# Recognizing a basic, tryptophan-centred surface: a minibinder against a YgjP-like metallopeptidase domain

The target is a YgjP-like metallopeptidase domain-containing protein from Chitinophagaceae; the binder is a 72-residue minibinder.

Target sequence: MKQSEGLHIEYGTTRIPFVLLYSKRRTLGIAVTPDKQVTITAPYDASLEKILEKVGNRAAWISKQIRKFDSYEVTLLRRKIEYVSGETLYYMGRKYRLKVVEGIPEMITKEGRNIKAVVKSKANQKHIAGMVMDWYKQEAKRVFRERFERYAYILKREKLSVNQLLVRRLEKRWGSCTELGNIILNLSLIQAPVQCVDYVILHELCHLKHLNHGPRFYNMLGRYMEDWEKRRDRLQTVRILE

Starting binder sequence: MSKVRINEDEDDDGTLVLDISVKAENFDEALDILDDVADYILNERGYIDDNILRIEVFYDGDEYVLRIKFRR

Folding the sequences together gives this model.
Amino acid sequence: MKQSEGLHIEYGTTRIPFVLLYSKRRTLGIAVTPDKQVTITAPYDASLEKILEKVGNRAAWISKQIRKFDSYEVTLLRRKIEYVSGETLYYMGRKYRLKVVEGIPEMITKEGRNIKAVVKSKANQKHIAGMVMDWYKQEAKRVFRERFERYAYILKREKLSVNQLLVRRLEKRWGSCTELGNIILNLSLIQAPVQCVDYVILHELCHLKHLNHGPRFYNMLGRYMEDWEKRRDRLQTVRILE
Amino acid sequence: MSKVRINEDEDDDGTLVLDISVKAENFDEALDILDDVADYILNERGYIDDNILRIEVFYDGDEYVLRIKFRR
């Protein structure tokens, strides 16, 4: 049984709403998720007044976590499939047919216009999904390094350096550049056309020099990629697997 | 002396769970320590805020725990 409506804490001039859940667990817990939802888990015997006091005392920490999720975002278009033979997979912007066959050893190979998944059981669609995602990750690491190397000359020209090139599954963006100079590319970019992959790489390289998306950022981006707006627009239509 | 304990585990769905624990005099002191350690670990591994699925803080009866669930 849950009670959540109308609950909030005050922080400066801001009201921070939260959802309250009761459980058998230990003491009070405070959780923040990327949608900026705050969830409080409390023991069944905790009074609402005590809960509000303890949560209020943590308002600064809660606000800090919420601000972590205020970064620049895009809406990633998603599609869901039934990981069975005949479904469509995208690889570098091209369509491939998923072919699922039973056999050993378990592996995924690209054969012509097919992506063939050899699995022990066709019925285990969750496992097949995991295999496909692992295969995408291996391909992304290889391909993104190759594409990145084509732009490495920019680092010398602009007197910049990259700490690491990393591939991660991201929910709200195609790439990121950290303060330490890590370039992070979304795993899902392996499904996008190569021109879009190149655009994201260059976009994040420009962040090594220009943190914000101001005129200087776009001037740099345009110097190295005249058609970047076309590539960005194309990327906005890419649909990726959930 | 504050000892920070770090524990990692992986759920069946492939997400990672990082628990950072510390004994501290109060919750505010604990949170400052735990946040700094968490930021360091995530940065070293190349994870960013978009990788984070959930941040939770609680007291387990002995230590203050910051738990981060994130996508590898």

Every structure and every effect on binding described here is a model's prediction, and none has been tested at the bench.

## The site

The starting binder meets the target mainly through helix 1, the loop after it, and strand 3. Strand 3 pairs backbone to backbone with the target's edge strand, I55 with V32 and V57 with I30. Helix 1 lies over a target helix, where F27 rests on R58, L31 on W61, and D35 and D39 reach K64 and K68. The loop residues I48 and D50 touch the target around L170 to K172, and I52 covers F69. The surface is thus strongly basic, with exposed aromatic and aliphatic patches between the charges.

## I48T

Should the binder carry I48T, its affinity for the target is predicted to hold about steady. In the starting design, I48 sits in the loop after helix 1 and packs against the target's L170 and I184. T48 makes no lasting contact, and the binder settles differently, losing N43's contact with L180 and D50's with L170. The lost nonpolar contacts probably contributed little, since their absence costs almost nothing. The starting design remains the running best.

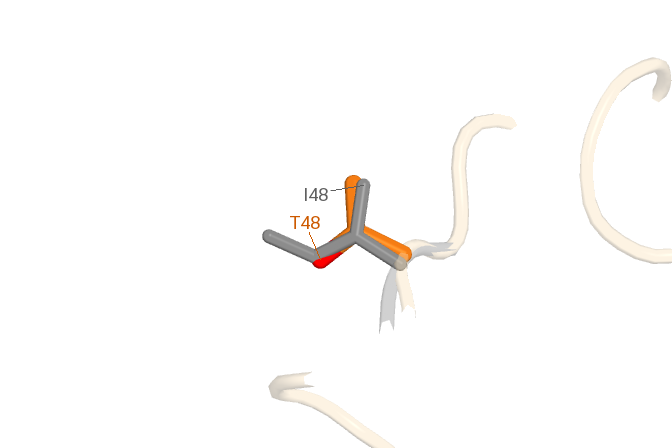
I48T, with the old side chain in gray and the new one in orange, the old binder being laid onto the new pose; no target residue is close enough to be drawn in blue. Each close-up shows one of several predicted models, with close polar atoms joined by dashes; the text counts only contacts that most of the models share.

## D50G + R71H

For the binder in complex with the target, the D50G + R71H variant is predicted to be a roughly affinity-neutral change from the starting design. D50, in the same loop, packs against L170, E171 and K172 and hydrogen-bonds to the backbone of the latter two. G50 has no side chain to do this and only grazes L170. R71, near the C-terminus, forms a salt bridge with the target's E171; H71 keeps a hydrogen bond there. That surviving polar contact may help explain the small effect, though the pair cannot show what each mutation does alone. The starting design stays in place.

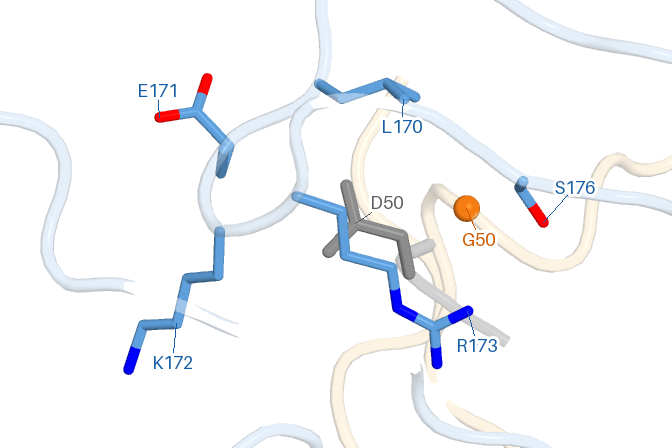
D50G, shown with target residues L170, E171, K172, R173 and S176.

## L66E + R72Y

The binder is changed by L66E + R72Y. What follows for binding, by prediction, is severe impairment relative to the starting design. L66, on strand 4, lies at the edge of the target's W61, and R72 is the last residue, near K137 and R169. The variant has no reliable modelled complex, so its new contacts cannot be read. A plausible inference is that a charged glutamate suits the neighborhood of a large aromatic ring less well than leucine does, but R72Y changes at the same time and its share is unknown. The design is set aside.

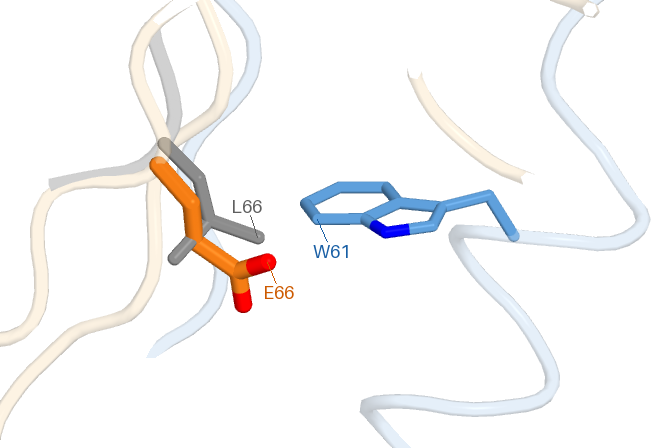
L66E laid onto the earlier design's pose, with target residue W61.

## D50Q + E56Q

In silico, D50Q + E56Q should lower affinity for the target compared with the starting design. Both mutations replace an acid with a neutral amide. D50 hydrogen-bonds to the backbone of E171 and K172, while E56, on strand 3, forms a salt bridge with the target's R25 and packs on A31. The modelled complex is again too uncertain to reveal replacement contacts. Loss of negative charge facing a basic surface is the likely reason. D50G was tolerated in its own pair, which directs suspicion toward E56, but this design does not isolate it. The starting design is kept.

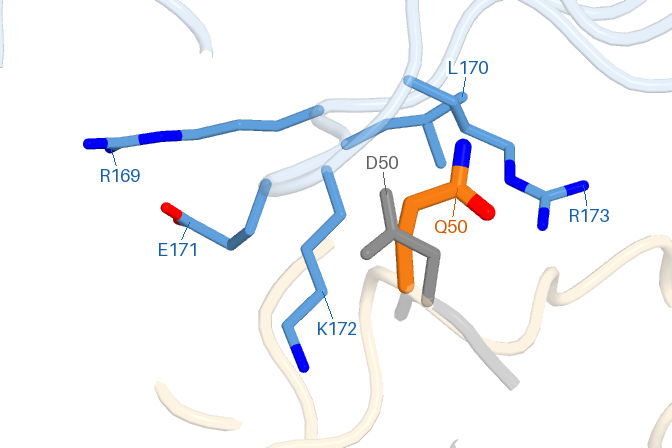
D50Q laid onto the earlier design's pose, with target residues R169, L170, E171, K172 and R173.

## G46S + V57D

Should G46S + V57D be adopted, the target is predicted to be held far more weakly than by the starting design. V57 is a strand 3 residue whose backbone pairs with I30 and whose side chain packs on I30 and W61. G46 lies in the loop, close to L166, R168, N182 and I184. No dependable pose emerges for the variant. Aspartate would place a charge against a nonpolar patch, a likely source of trouble, although the added serine side chain may also contribute. The starting design is still the one to beat.

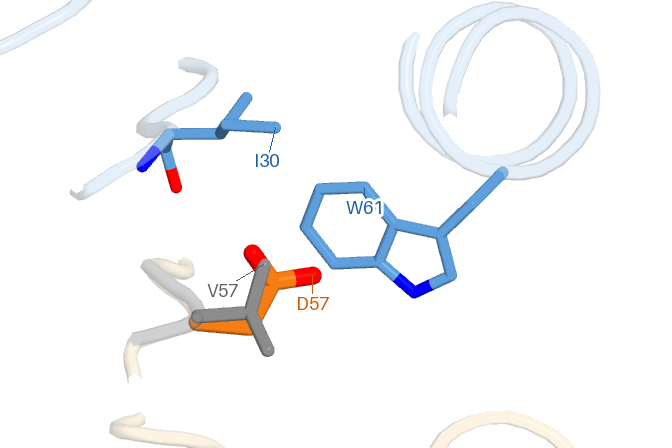
V57D laid onto the earlier design's pose, with target residues I30 and W61.

## N43E + V57A

Should the binder carry N43E + V57A, its affinity for the target is predicted to rise above that of the starting design. N43, on helix 1, packs on L180; E43 instead packs on and hydrogen-bonds to H210. A57 is smaller than valine but stays nonpolar, keeping the backbone pairing with I30 and the contact with W61. The binder also shifts: D49 reaches N212 and D50 forms a salt bridge with R173, while I48 leaves L170 and I184. The benefit may come from this exchange as a whole and cannot be assigned to either mutation. N43E + V57A becomes the running best.

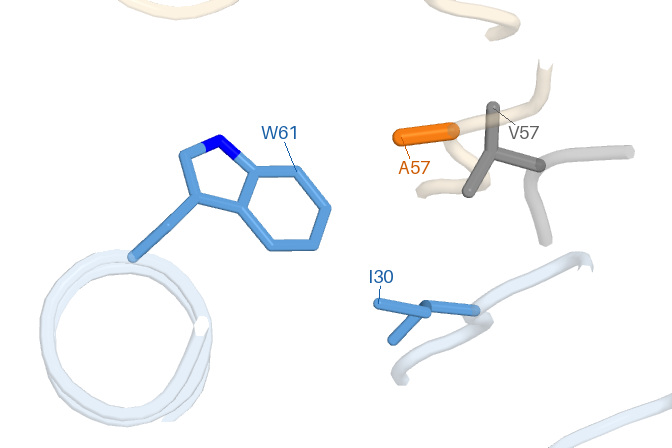
V57A, shown with target residues I30 and W61.

## E43S

For the binder in complex with the target, the E43S variant is predicted to be a nearly affinity-neutral change from the running best. E43 packs on and hydrogen-bonds to H210, whereas the shorter S43 makes no lasting contact with the target. The H210 contact therefore appears to add little in this pose. The running best keeps E43.

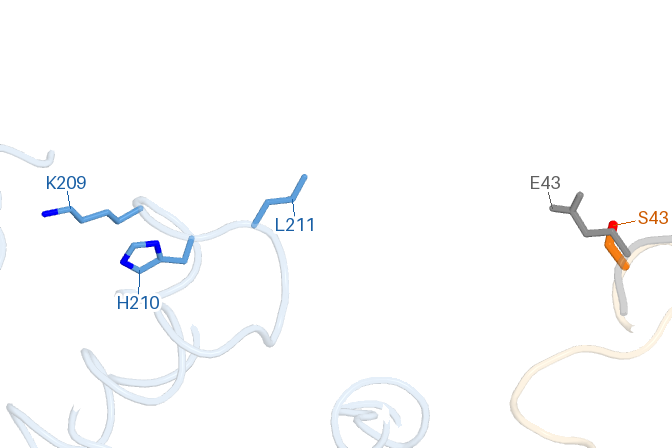
E43S, shown with target residues K209, H210 and L211.

## D49N

The binder is changed by D49N. What follows for binding, by prediction, is enhancement over the running best. D49, in the loop, touches the target's Y72 and N212 and hydrogen-bonds with H213. N49 gives these up, packing on K68 and hydrogen-bonding to its backbone. The binder shifts, and D50 loses its salt bridge with R173. More contacts vanish than appear, so the contacts do not explain the gain. D49N is carried forward.

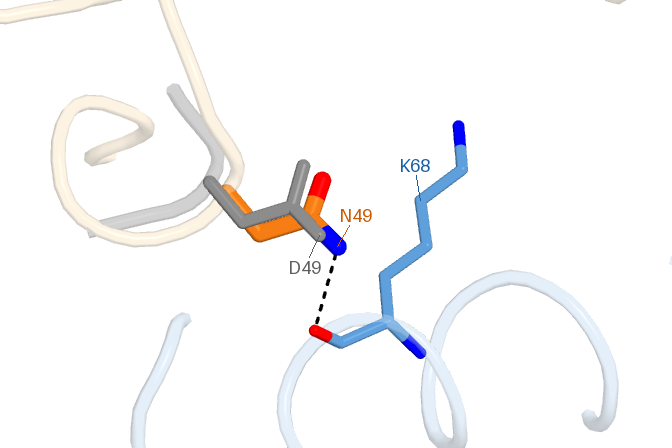
D49N, with the old binder laid onto the new pose and target residue K68 shown.

## R54Q + R71K

In silico, R54Q + R71K should lower affinity for the target relative to the running best. R54, on strand 3, packs on T33, and Q54 touches both A31 and T33. R71 forms a salt bridge with E171, but K71 makes no lasting contact. D50 regains its salt bridge with R173, apparently without making up the difference. Losing the charge pairing at E171 is a reasonable suspect, though the two mutations are not separated. The running best is unchanged.

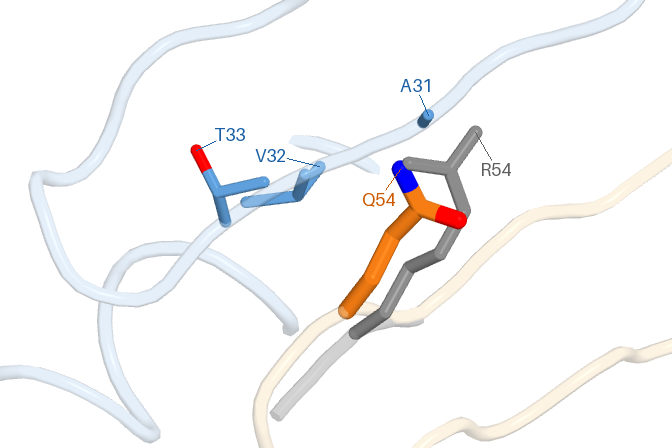
R54Q, shown with target residues A31, V32 and T33.

## R54V + R71K

Should R54V + R71K be adopted, the target is predicted to be held more weakly than by the running best. V54 still packs on T33, as R54 does. K71 now packs on E171 but does not restore the salt bridge. That loss is common to both designs carrying R71K, which fits the same suspicion, but R54 is altered in both as well. Neither design is retained.

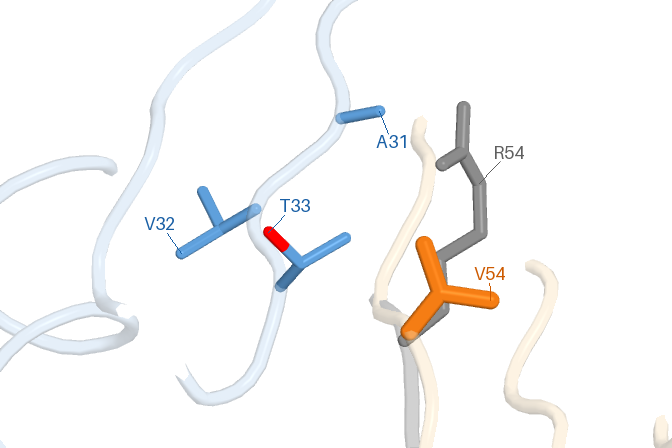
R54V, shown with target residues A31, V32 and T33.

## L31M

Should the binder carry L31M, its affinity for the target is predicted to rise above that of the running best. L31 faces W61 from helix 1, and M31 packs on the same ring. F27, one turn earlier, now also touches W61. Methionine's longer, flexible nonpolar side chain probably suits the broad aromatic surface. L31M joins the running best.

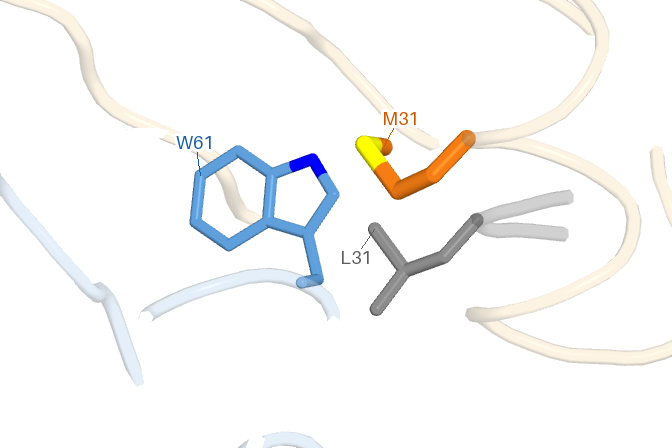
L31M, shown with target residue W61.

## F27L + L66I

For the binder in complex with the target, the F27L + L66I variant is predicted to be a strongly affinity-reducing change from the running best. F27 packs on R58 and W61; L27 keeps only R58. I66 gains packing on W61, and new polar contacts form elsewhere, including a salt bridge between D39 and K64. These gains do not rescue the design. Loss of the aromatic ring beside W61 is a likely contributor, but L66I has not been tried alone. F27 and L66 stay.

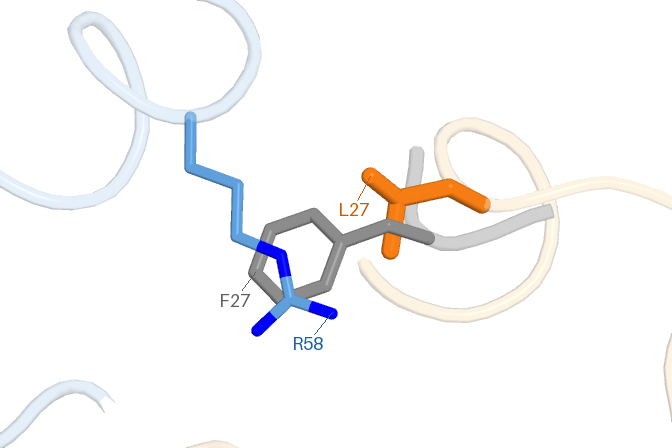
F27L, with the old binder laid onto the new pose and target residue R58 shown.

## D19T + I48T + Y59E

The binder is changed by D19T + I48T + Y59E. What follows for binding, by prediction, is enhancement over the running best. D19, on strand 2, touches nothing on the target, and neither does T19. I48 has no lasting contact in this pose, while T48 packs on L211. Y59, on strand 3, packs on T27 and hydrogen-bonds to it through its backbone; E59 keeps both contacts and adds salt bridges with K54 and R58. An acid facing two basic residues offers a sensible explanation, but the three mutations arrive together. All three are carried forward.

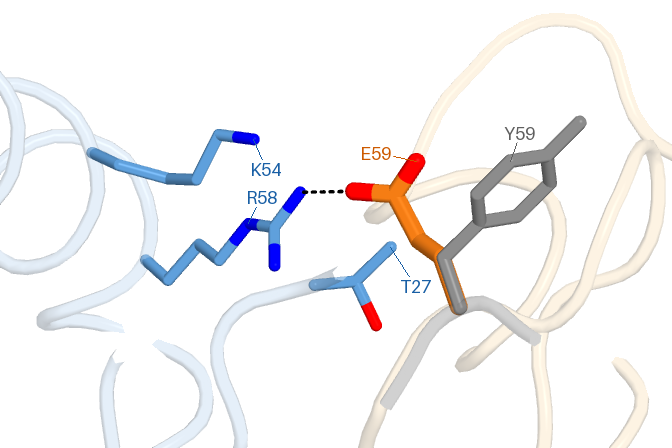
Y59E, shown with target residues T27, K54 and R58.

## D35N

In silico, D35N should lower affinity for the target relative to the running best. D35, on helix 1, hydrogen-bonds to W61. N35 loses that bond and is left with only marginal contact with W61, Q65 and K68, while L66 also comes away from W61. Because this is a single mutation, the predicted loss belongs to it, and the missing negative charge near a lysine is a likely reason. D35 is retained.

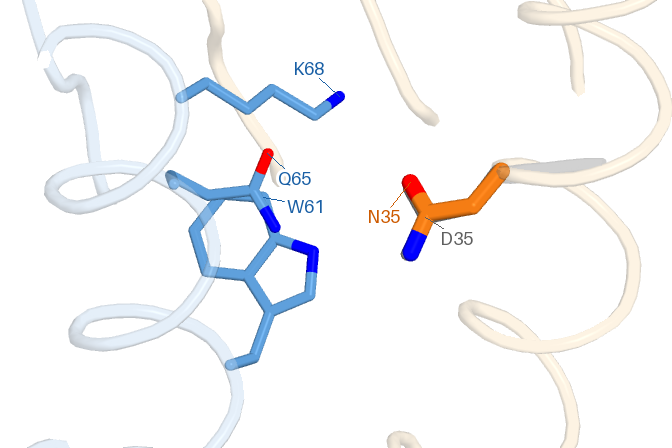
D35N, with the old binder laid onto the new pose and target residues W61, Q65 and K68 shown.

## I52F

Should I52F be adopted, the target is predicted to be held much more weakly than by the running best. I52, in the loop before strand 3, packs on F69, and so does F52. Yet the binder shifts, losing E43's salt bridge with R216 and T48's contact with L211, while D35 gains one with K64. The bulkier ring probably cannot be accommodated without disturbing its surroundings. I52 stays.

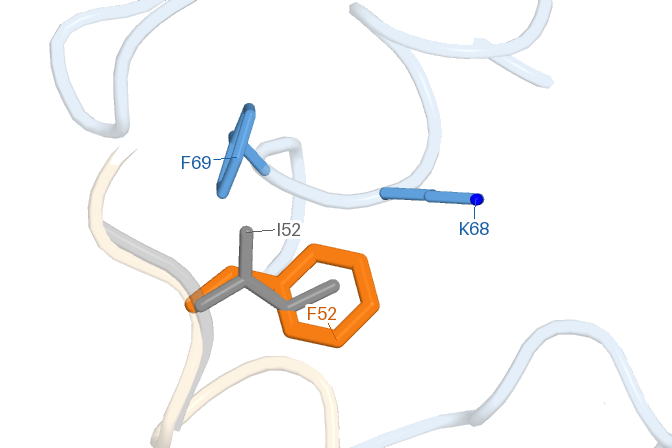
I52F, with the old binder laid onto the new pose and target residues K68 and F69 shown.

## The final design

The overall best is the design carrying D19T, L31M, N43E, I48T, D49N, V57A and Y59E, predicted to bind far better than the starting design.

Final binder sequence: MSKVRINEDEDDDGTLVLTISVKAENFDEAMDILDDVADYILEERGYTNDNILRIEAFEDGDEYVLRIKFRR

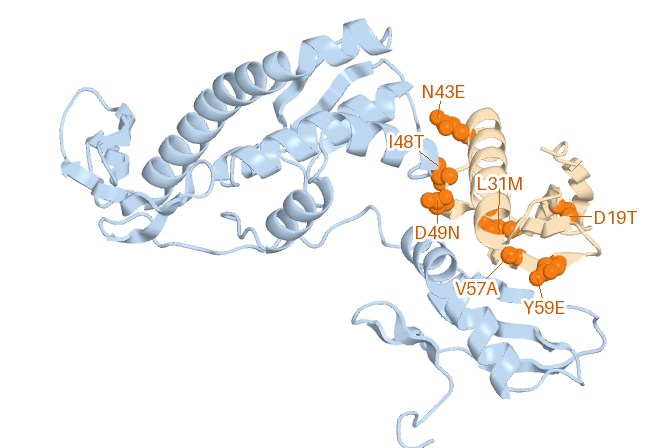
The whole final complex, with the target in pale blue, the binder in pale orange, and the side chains that differ from the start as orange spheres.

## What this target wants from a binder

The predictions favor a nonpolar cluster around W61: F27, M31, A57 and L66. Methionine at 31 has the clearest support, being a single mutation. Position 57 accepts a small nonpolar residue that preserves strand pairing with I30, whereas aspartate there belongs to a pair that fares very badly. Replacing F27 or L66 also accompanies large losses, though always alongside another mutation.

Around this cluster, the basic surface calls for acids. D35 is the best supported, since its amide counterpart weakens predicted binding by itself. E56 opposite R25 and E59 opposite K54 and R58 fit the same logic, with less certainty because their mutations came in combination. Acidity is no universal rule: E43 pairs with R216 in the final model, yet serine served about equally well in an earlier pose, and asparagine is favored over aspartate at 49.

In the loop, I52 should remain a compact nonpolar residue over F69, since phenylalanine is predicted to be costly. T48 touches L211, but its own contribution is unresolved. R71 is best left alone: both lysine-containing pairs lose ground, although R71 makes no notable contact in the final model. Above all, the predictions advise against placing charge in the nonpolar patch, stripping acids from the basic rim, or adding bulk where the fit is already close.